The target was the regulatory protein RecX from Agrobacterium fabrum: MEFDGEAQAVEPTSRMLSWARNSALYRLQQRMMTEKQLRDAIMRKAREKFEDIGPAQVKALGEFAVTFAYGIKALDDTAYAEITVRSGQRSGKSKRGLAQKLQIKGVARETATAALQETNDLVAAVIFARKRAFGPYRRVEPDEKRKAKEFSAFARNGFSFEIGAKVMAMTTEEAEDILSDAPL

The starting binder was a nanobody, numbered sequentially along its chain: EVQLVESGGGVVQPGGSLRLSCAASGFAISYFDLYWYRQAAGIERELIASITSGGSTNYVDSVKGRFTISRDNSENTMYLQMNSLRAEDTGLYYCAALFELVGAGSRSLEPSYWGQGTLVTVSS

In silico complex, binder last:
Amino acid sequence: MEFDGEAQAVEPTSRMLSWARNSALYRLQQRMMTEKQLRDAIMRKAREKFEDIGPAQVKALGEFAVTFAYGIKALDDTAYAEITVRSGQRSGKSKRGLAQKLQIKGVARETATAALQETNDLVAAVIFARKRAFGPYRRVEPDEKRKAKEFSAFARNGFSFEIGAKVMAMTTEEAEDILSDAPL
Amino acid sequence: EVQLVESGGGVVQPGGSLRLSCAASGFAISYFDLYWYRQAAGIERELIASITSGGSTNYVDSVKGRFTISRDNSENTMYLQMNSLRAEDTGLYYCAALFELVGAGSRSLEPSYWGQGTLVTVSS
């Protein structure tokens, strides 16, 4: 056991470390998390939990929790990205929208790029159209205002002009063919 | 500090009983699936009993009906009650803990933590 010179406000106490392990376990039991999500959650809760905790101690607890979680194989940002992308494709999310989500969640750029490699925005846009009753899935004939509104919605959701235009011009049969050919 | 520590091993006659304990420190076992492994000399470690965080148990055929795994989360301890012991039960007994990653589907079954082992010798 190494002797440290004296009480340092920068080092977490044994009680803080024990709390951080159990807090990480509790959170990871509830849902899959990225490294960033776990670190941020631990740091935020540490500031609430311990009255006189210093900034260096908070930071150390966040890193300690992440190291602990890797040690029990409870963090895997690659798996997180793959699951997020697969789920997003099934719900009609664009590649651009999924990339932003992964970035916000703290997934490294290389990891996100690899997970997005197999996405198909045409398939996603057809799913998006089906959910919104846009394009080939309209229930009534559109006027020009409705068509403009639909096109704007595709753009706001990260689809290219070409993809949005293509889906809006499809027949229902063409759209269903695209979905039936997709590996989901 | 995170540790799993086995105890209760010893020398016993065939037909006898032993109760092994696995005490955890530094983390709450309630979040973990727990396992007993056995290793005879010159043989790879084999899983013999498991108990999930929810309390479901499973056993290999060679110990079914003779061994009972249990957990006491309030004492942070797992147990293995071993009855009707046989010479082939001789070996080093390890406890292990696995945190199951929610939502990952398929994942590693390799335990996160291992104890040091406790020796059980069944001899006449």

All structures and changes in binding were computed, and none was measured in the laboratory.

For the first candidate, with Tyr31 to Phe in CDR1 and Val102 to Arg in CDR3, predicted affinity stayed as poor as that of the starting binder. Neither molecule could be placed reliably on RecX, so there were no contacts to compare. The starting binder remained the parent sequence, the best design so far and the basis for the next swaps.

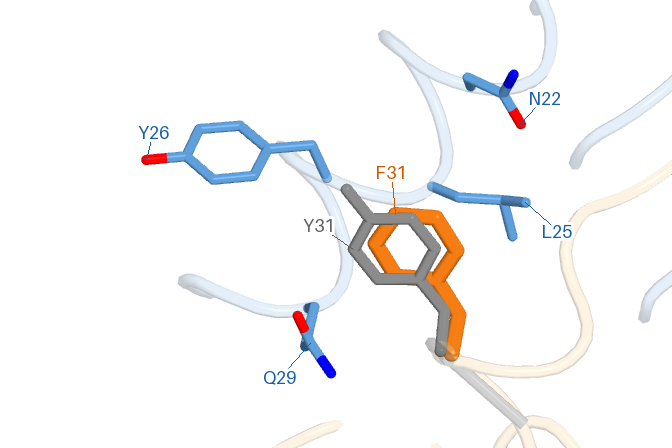
Tyr31 to Phe is shown with target Asn22, Leu25, Tyr26 and Gln29, with the old side chain in gray, the new one in orange and target residues in blue. In every panel, a dashed line is a polar contact in that particular model; the discussion ignores those that don't recur across predictions.

Ala28 to Pro in CDR1, together with Val102 to Arg, was predicted to enhance affinity over the parent sequence. A defined pose emerged, in which Pro28 rested against target Leu25, while Arg102 hydrogen-bonded to the backbone of target Gln29 and lay along target Gln30 and Arg31. Arginine had not sufficed in the previous candidate, which suggested that proline mattered, alone or in partnership with it. Its ring may have stiffened CDR1 while offering a nonpolar face to the leucine. Both swaps were carried forward.

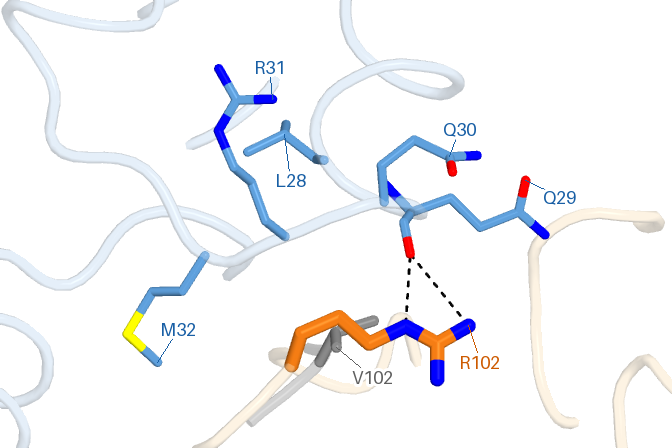
Val102 to Arg is shown with target Leu28, Gln29, Gln30, Arg31 and Met32.

The predicted affinity conferred by Tyr31 to Phe and Gly103 to Asn roughly equalled that of the parent sequence. Either ring at binder position 31 covered target Leu25, Tyr26 and Gln29, so the hydroxyl appeared dispensable. In CDR3, Gly103 had only grazed target Met32 and Ile83, whereas Asn103 met target Met32, Leu75 and Asp76 and hydrogen-bonded to the backbone of target Ala74. Losses elsewhere, including the contact of binder Phe99 with target Gln29, may have offset these gains. Neither swap was kept.

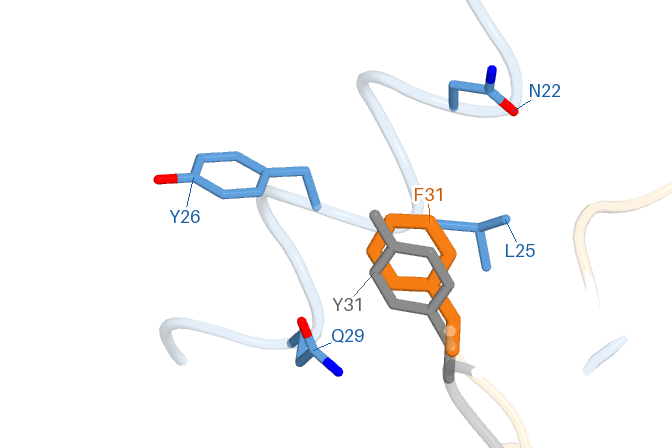
Tyr31 to Phe is shown with target Asn22, Leu25, Tyr26 and Gln29.

Modelled binding was impaired under Arg107 to Pro and Glu110 to Thr, both in CDR3. Arg107 had touched target Ala79 and formed a salt bridge with target Glu82, and Glu110 had paired with target Lys73. The candidate had no dependable pose. Removal of the complementary charges, a backbone restricted by proline, or both could have been responsible. The parent sequence was retained.

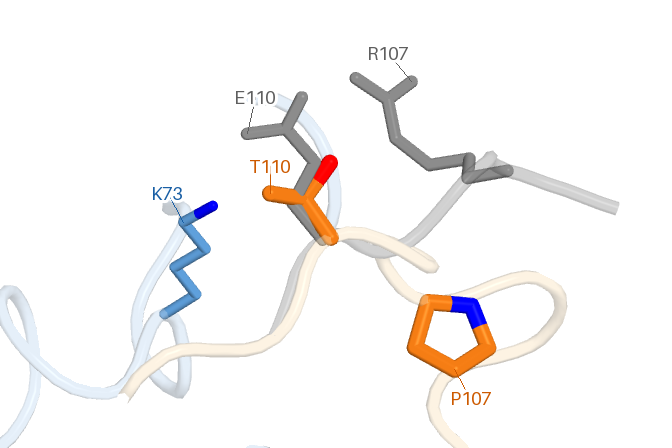
Arg107 to Pro and Glu110 to Thr are shown with target Lys73, with the old binder superimposed on the new pose.

The next candidate combined Tyr31 to Phe, Ser53 to Gln and Gly103 to Asn, which improved computed binding. Ser53, in CDR2, had made no consistent contact, but Gln53 hydrogen-bonded to target Gln29. Phe31 kept the contacts of the tyrosine, and Asn103 only brushed target Met32 and Ile83. Because the other two swaps had been neutral as a pair, the gain in this background pointed to glutamine, whose longer side chain could presumably reach a polar partner that serine could not. All three swaps entered the parent sequence.

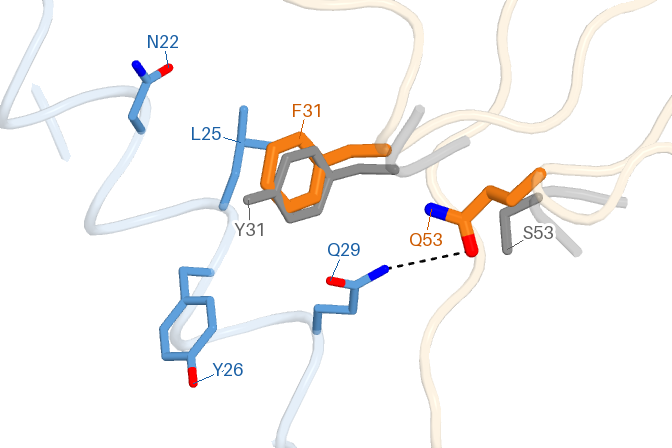
Tyr31 to Phe and Ser53 to Gln are shown with target Asn22, Leu25, Tyr26 and Gln29.

Within the binder, Phe31 to Leu and Arg102 to Tyr greatly decreased predicted affinity. Phe31 had lain across Leu25, Tyr26 and Gln29 of a target helix, and Arg102 had bonded to the backbone of that glutamine. After the swaps, no reliable placement remained. Leucine lacks a broad aromatic face and tyrosine lacks the flexible hydrogen-bond donors of arginine, so either loss could have mattered. Both swaps were discarded.

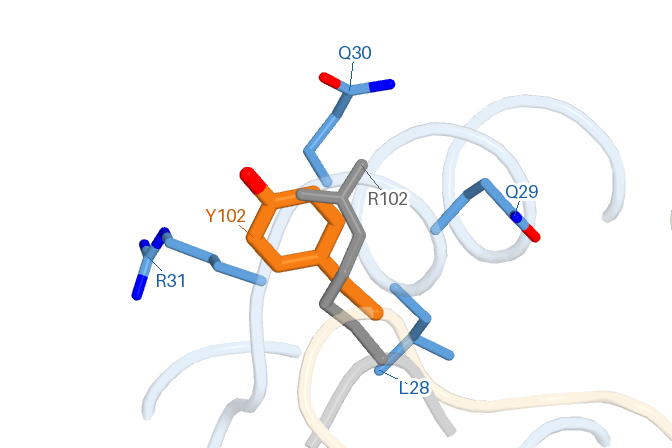
Arg102 to Tyr is shown with target Leu28, Gln29, Gln30 and Arg31.

For the candidate with Pro28 to Thr and Arg102 to Ile, predicted affinity fell far below that of the parent sequence, and the pose became uncertain. Threonine gave up the rigid ring that had met target Leu25, and the isoleucine side chain could not donate a hydrogen bond to the backbone of target Gln29. The two effects could not be separated, and the parent sequence stood.

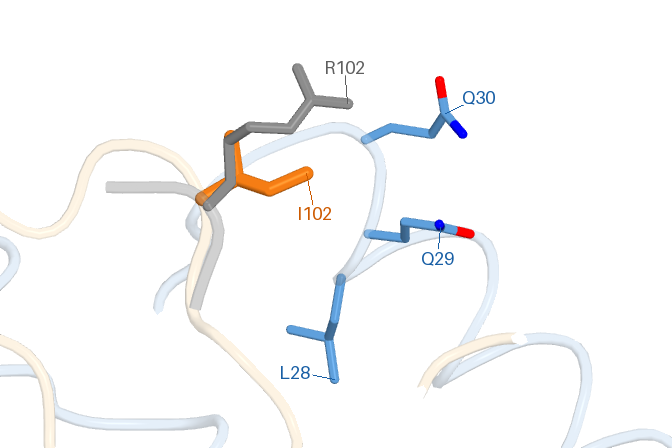
Arg102 to Ile is shown with target Leu28, Gln29 and Gln30.

Phe32 to Ile with Gln53 to Ser was predicted to reduce affinity sharply. Binder Phe32, in CDR1, had bridged target Leu25 and Ile72, and Gln53 had bonded to target Gln29. The candidate could not be positioned with confidence, perhaps because the shorter side chains no longer spanned these gaps. It was not carried forward.

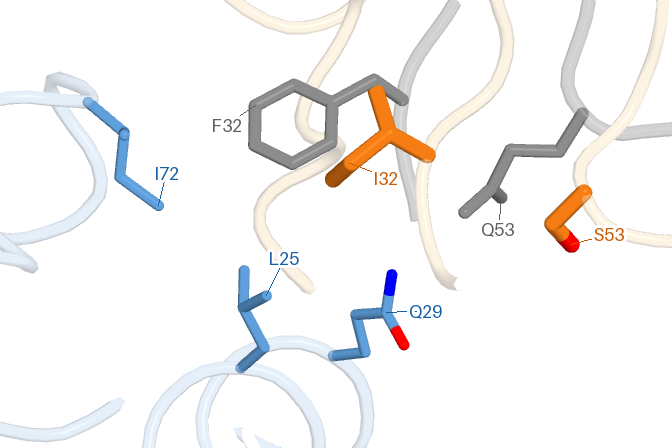
Phe32 to Ile and Gln53 to Ser are shown with target Leu25, Gln29 and Ile72.

The computed affinity conferred by Asn103 to Met and Tyr113 to Leu, both in CDR3, exceeded that of the parent sequence. Met103 settled against target Met32 and Ile83, which asparagine had only skimmed, and Leu113 kept the contact of the tyrosine with target Ile72. Binder Val2, in the framework, gained a contact with target Phe68, and the packing of binder Ser112 shifted from target Ile72 to Lys73. Both new side chains plausibly suited their nonpolar surroundings, although this candidate did not show which mattered more. Both joined the parent sequence.

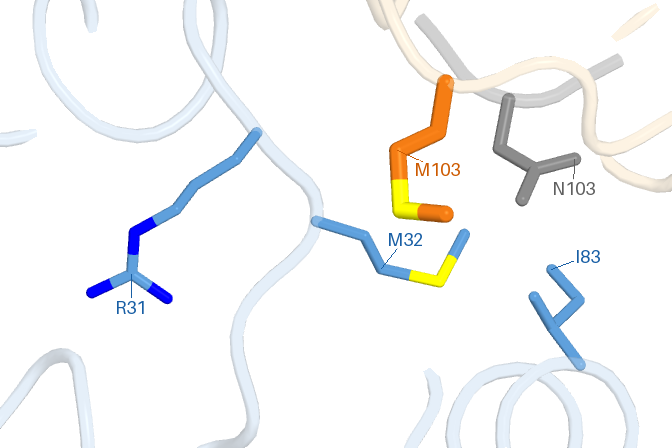
Asn103 to Met is shown with target Arg31, Met32 and Ile83.

Predicted binding was essentially preserved under Arg102 to Ser and Gly105 to Phe. Arg102 had lain against target Gln29 and Gln30, whereas Ser102 met target Lys73. Gly105 had lacked a steady partner, but Phe105 reached target Met32, Ala74, Leu75, Asp76 and Ala79. This added CDR3 surface may have compensated for the missing arginine, which was evidently replaceable in this setting. The parent sequence was unchanged.

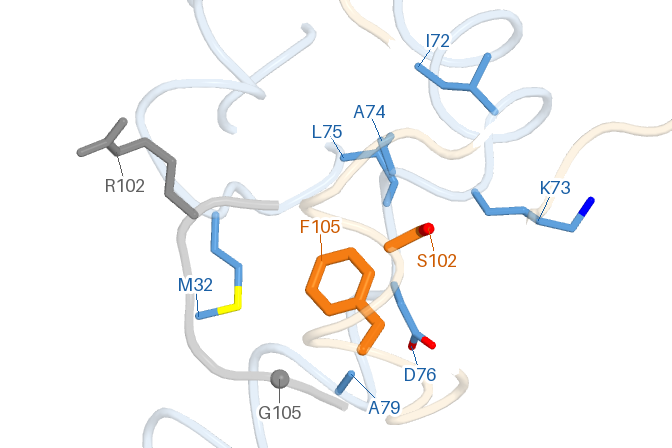
Gly105 to Phe and Arg102 to Ser are shown with target Met32, Ile72 through Asp76, and Ala79, with the old binder superimposed on the new pose.

Next came Pro28 to Gln with Ser112 to Thr, which markedly worsened modelled binding. Gln28 hydrogen-bonded to target Asn22 in place of the proline contact with target Leu25. Thr112 still touched target Lys73 but lacked the hydrogen bond from serine to the backbone of target Ile72. The bond between the backbone of binder Gly26 and target Arg21 also disappeared, as did the contact of binder Phe32 with target Leu25. This suggested a less well seated CDR1, although either swap could have contributed. Neither was kept.

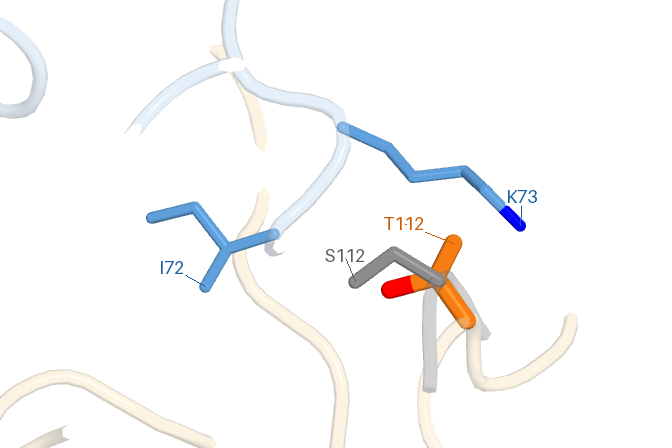
Ser112 to Thr is shown with target Ile72 and Lys73.

Within CDR3, Leu101 to Phe and Leu109 to Met did not appreciably alter predicted affinity. Phe101 touched target Ala74 just as leucine had, and neither residue at binder position 109 engaged RecX consistently. The larger ring thus seemed to be accommodated without finding a new partner. The parent sequence was retained.

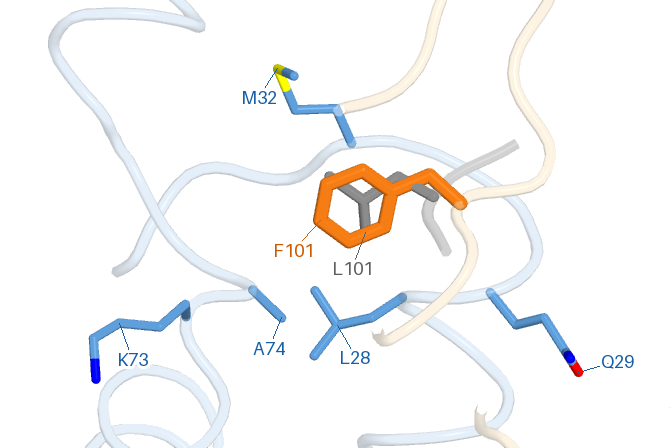
Leu101 to Phe is shown with target Leu28, Gln29, Met32, Lys73 and Ala74.

For the candidate with Arg107 to His and Ser112 to Tyr, expected affinity stayed about level. Arg107 had no lasting contact in this parent sequence, whereas His107 met target Asp76 and Ala79. Tyr112 remained against target Lys73 but lost the bond to the backbone of target Ile72. That bond therefore appeared nonessential, which cast more suspicion on Pro28 to Gln in the earlier decline. These swaps were not adopted.

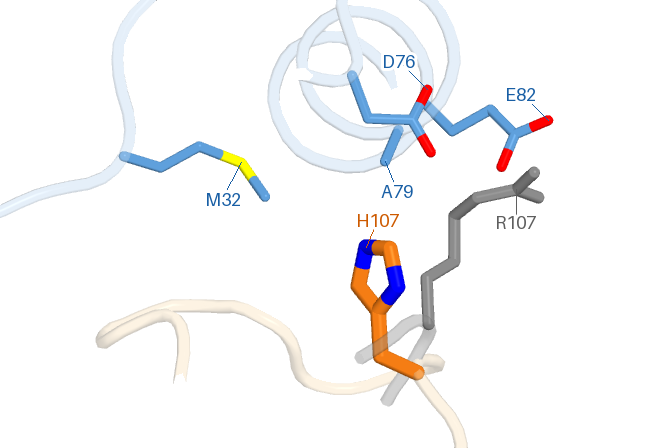
Arg107 to His is shown with target Met32, Asp76, Ala79 and Glu82.

Gln53 to Arg with Leu113 to Tyr was predicted to reduce affinity compared with the parent sequence. Gln53 by now made only glancing contact with target Gln29, as did Arg53. Tyr113 still met target Ile72, but binder Val2 and Phe27 both lost contact with target Phe68. The bulkier tyrosine may have disturbed this nonpolar patch, although an effect of the new charge at binder position 53 could not be excluded. Both swaps were dropped.

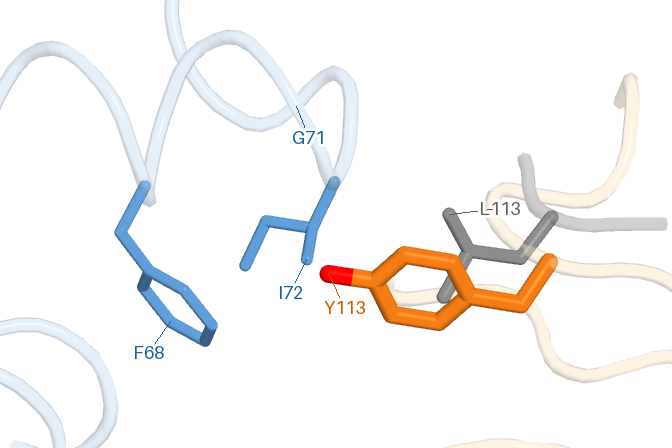
Leu113 to Tyr is shown with target Phe68, Gly71 and Ile72.

The modelled affinity conferred by Met103 to Asn and Leu109 to Ala approximately matched that of the parent sequence. Asn103 kept the contact with target Ile83 but not with target Met32, and binder position 109 again had no steady partner. Methionine therefore seemed dispensable, which favored Leu113 as the source of their earlier joint gain without proving it. The parent sequence stood.

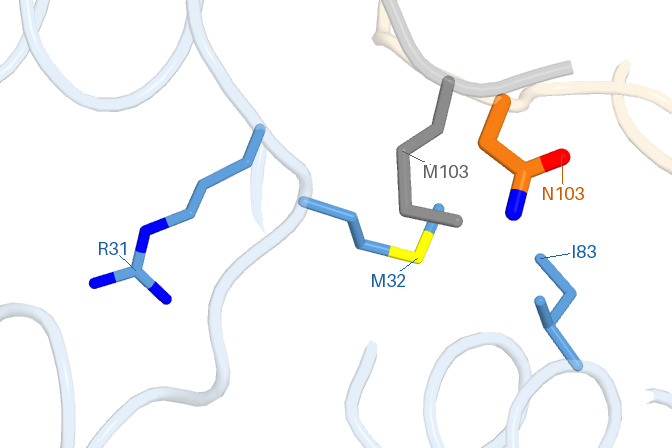
Met103 to Asn is shown with target Arg31, Met32 and Ile83.

Predicted binding was severely impaired under Phe31 to Leu and Phe99 to Leu. Leu31 still reached target Leu25 and Gln29. In CDR3, however, Phe99 had nestled among target Leu25, Leu28, Gln29, Ile72 and Ala74, where Leu99 made only faint contact. Binder Phe32 also lost its hold on target Leu25 and Ile72. Leucine was probably too small to fill the central site, although Phe31 to Leu had now appeared in two large declines and may have shared the blame. Neither swap was retained.

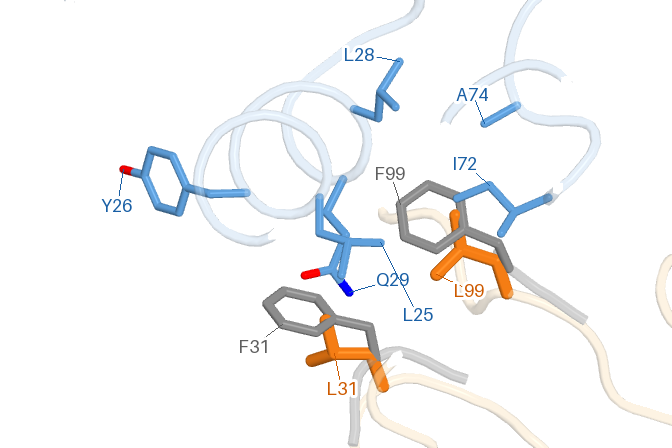
Phe99 to Leu and Phe31 to Leu are shown with target Leu25, Tyr26, Leu28, Gln29, Ile72 and Ala74.

Another candidate paired Pro28 to Leu with Gln53 to Ser, which greatly worsened computed binding. Pro28 had rested on target Leu25 and Gln53 had lightly touched target Gln29, but the candidate had no trustworthy pose. Since leucine is also nonpolar, the result hinted that the shape or rigidity of proline mattered, with the caveat that Gln53 to Ser had also accompanied an earlier large decline. The candidate was set aside.

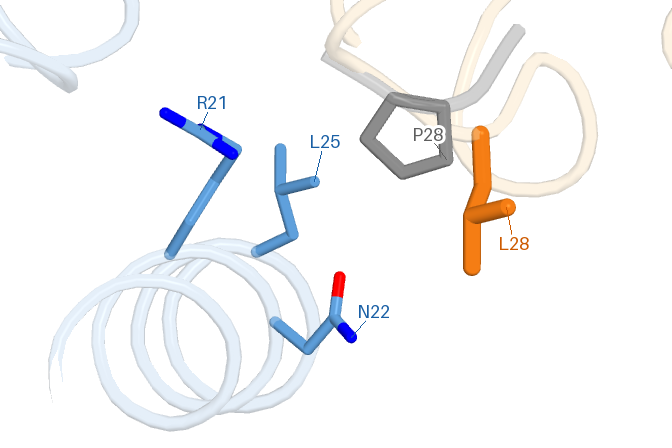
Pro28 to Leu is shown with target Arg21, Asn22 and Leu25.

Within the binder, Met103 to Asn and Arg107 to Pro decreased predicted affinity. Asn103 only grazed target Arg31, Met32 and Ile83, whereas methionine had sat against the latter two. Neither residue at binder position 107 made steady contact, yet the hydrogen bonds from binder Gly26 to target Arg21 and from binder Ser112 to target Ile72 were lost. Asn103 and His107 had each been tolerated before, so a constraint imposed on CDR3 by proline was the likelier cause. The swaps were not kept.

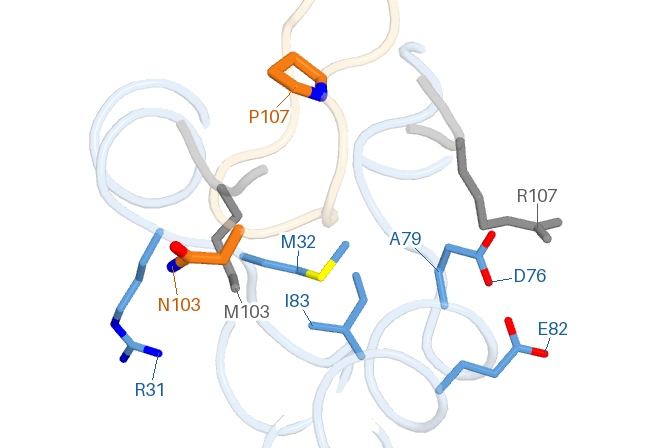
Met103 to Asn and Arg107 to Pro are shown with target Arg31, Met32, Asp76, Ala79, Glu82 and Ile83.

The best design overall differed from the start by Ala28 to Pro, Tyr31 to Phe, Ser53 to Gln, Val102 to Arg, Gly103 to Met and Tyr113 to Leu. It was predicted to bind far better than the starting nanobody, with moderate confidence in the interface.

Its sequence was: EVQLVESGGGVVQPGGSLRLSCAASGFPISFFDLYWYRQAAGIERELIASITQGGSTNYVDSVKGRFTISRDNSENTMYLQMNSLRAEDTGLYYCAALFELRMAGSRSLEPSLWGQGTLVTVSS

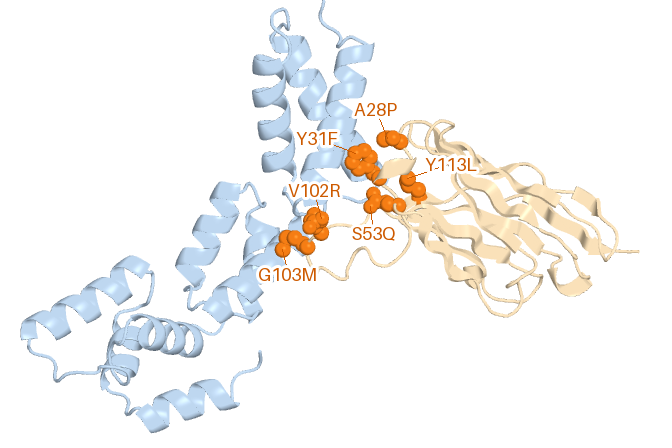
The whole final complex is shown with the target in pale blue, the binder in pale orange and the side chains that differ from the start as orange spheres.

Taken together, the predictions favored a binder that covered target Leu25, Gln29 and Ile72 with the aromatic rings of Phe31, Phe32 and Phe99, flanked by a rigid Pro28. Tyrosine also served at binder position 31. Around this core, they favored a compact nonpolar Leu113 on target Ile72, binder Val2 and Phe27 on target Phe68, and a polar Gln53 within reach of target Gln29. Arginine suited binder position 102 beside target Gln29 and Gln30, although serine was tolerated when accompanied by Phe105. Binder positions 101, 103 and 109 were more permissive, and Met103 offered a nonpolar but apparently optional partner for target Met32 and Ile83. The predictions disfavored replacing Pro28, exchanging the core aromatic rings for smaller aliphatic side chains, returning to serine at binder position 53, or placing tyrosine or isoleucine at 102 or proline at 107, though each of these cautions rested on swaps made in pairs.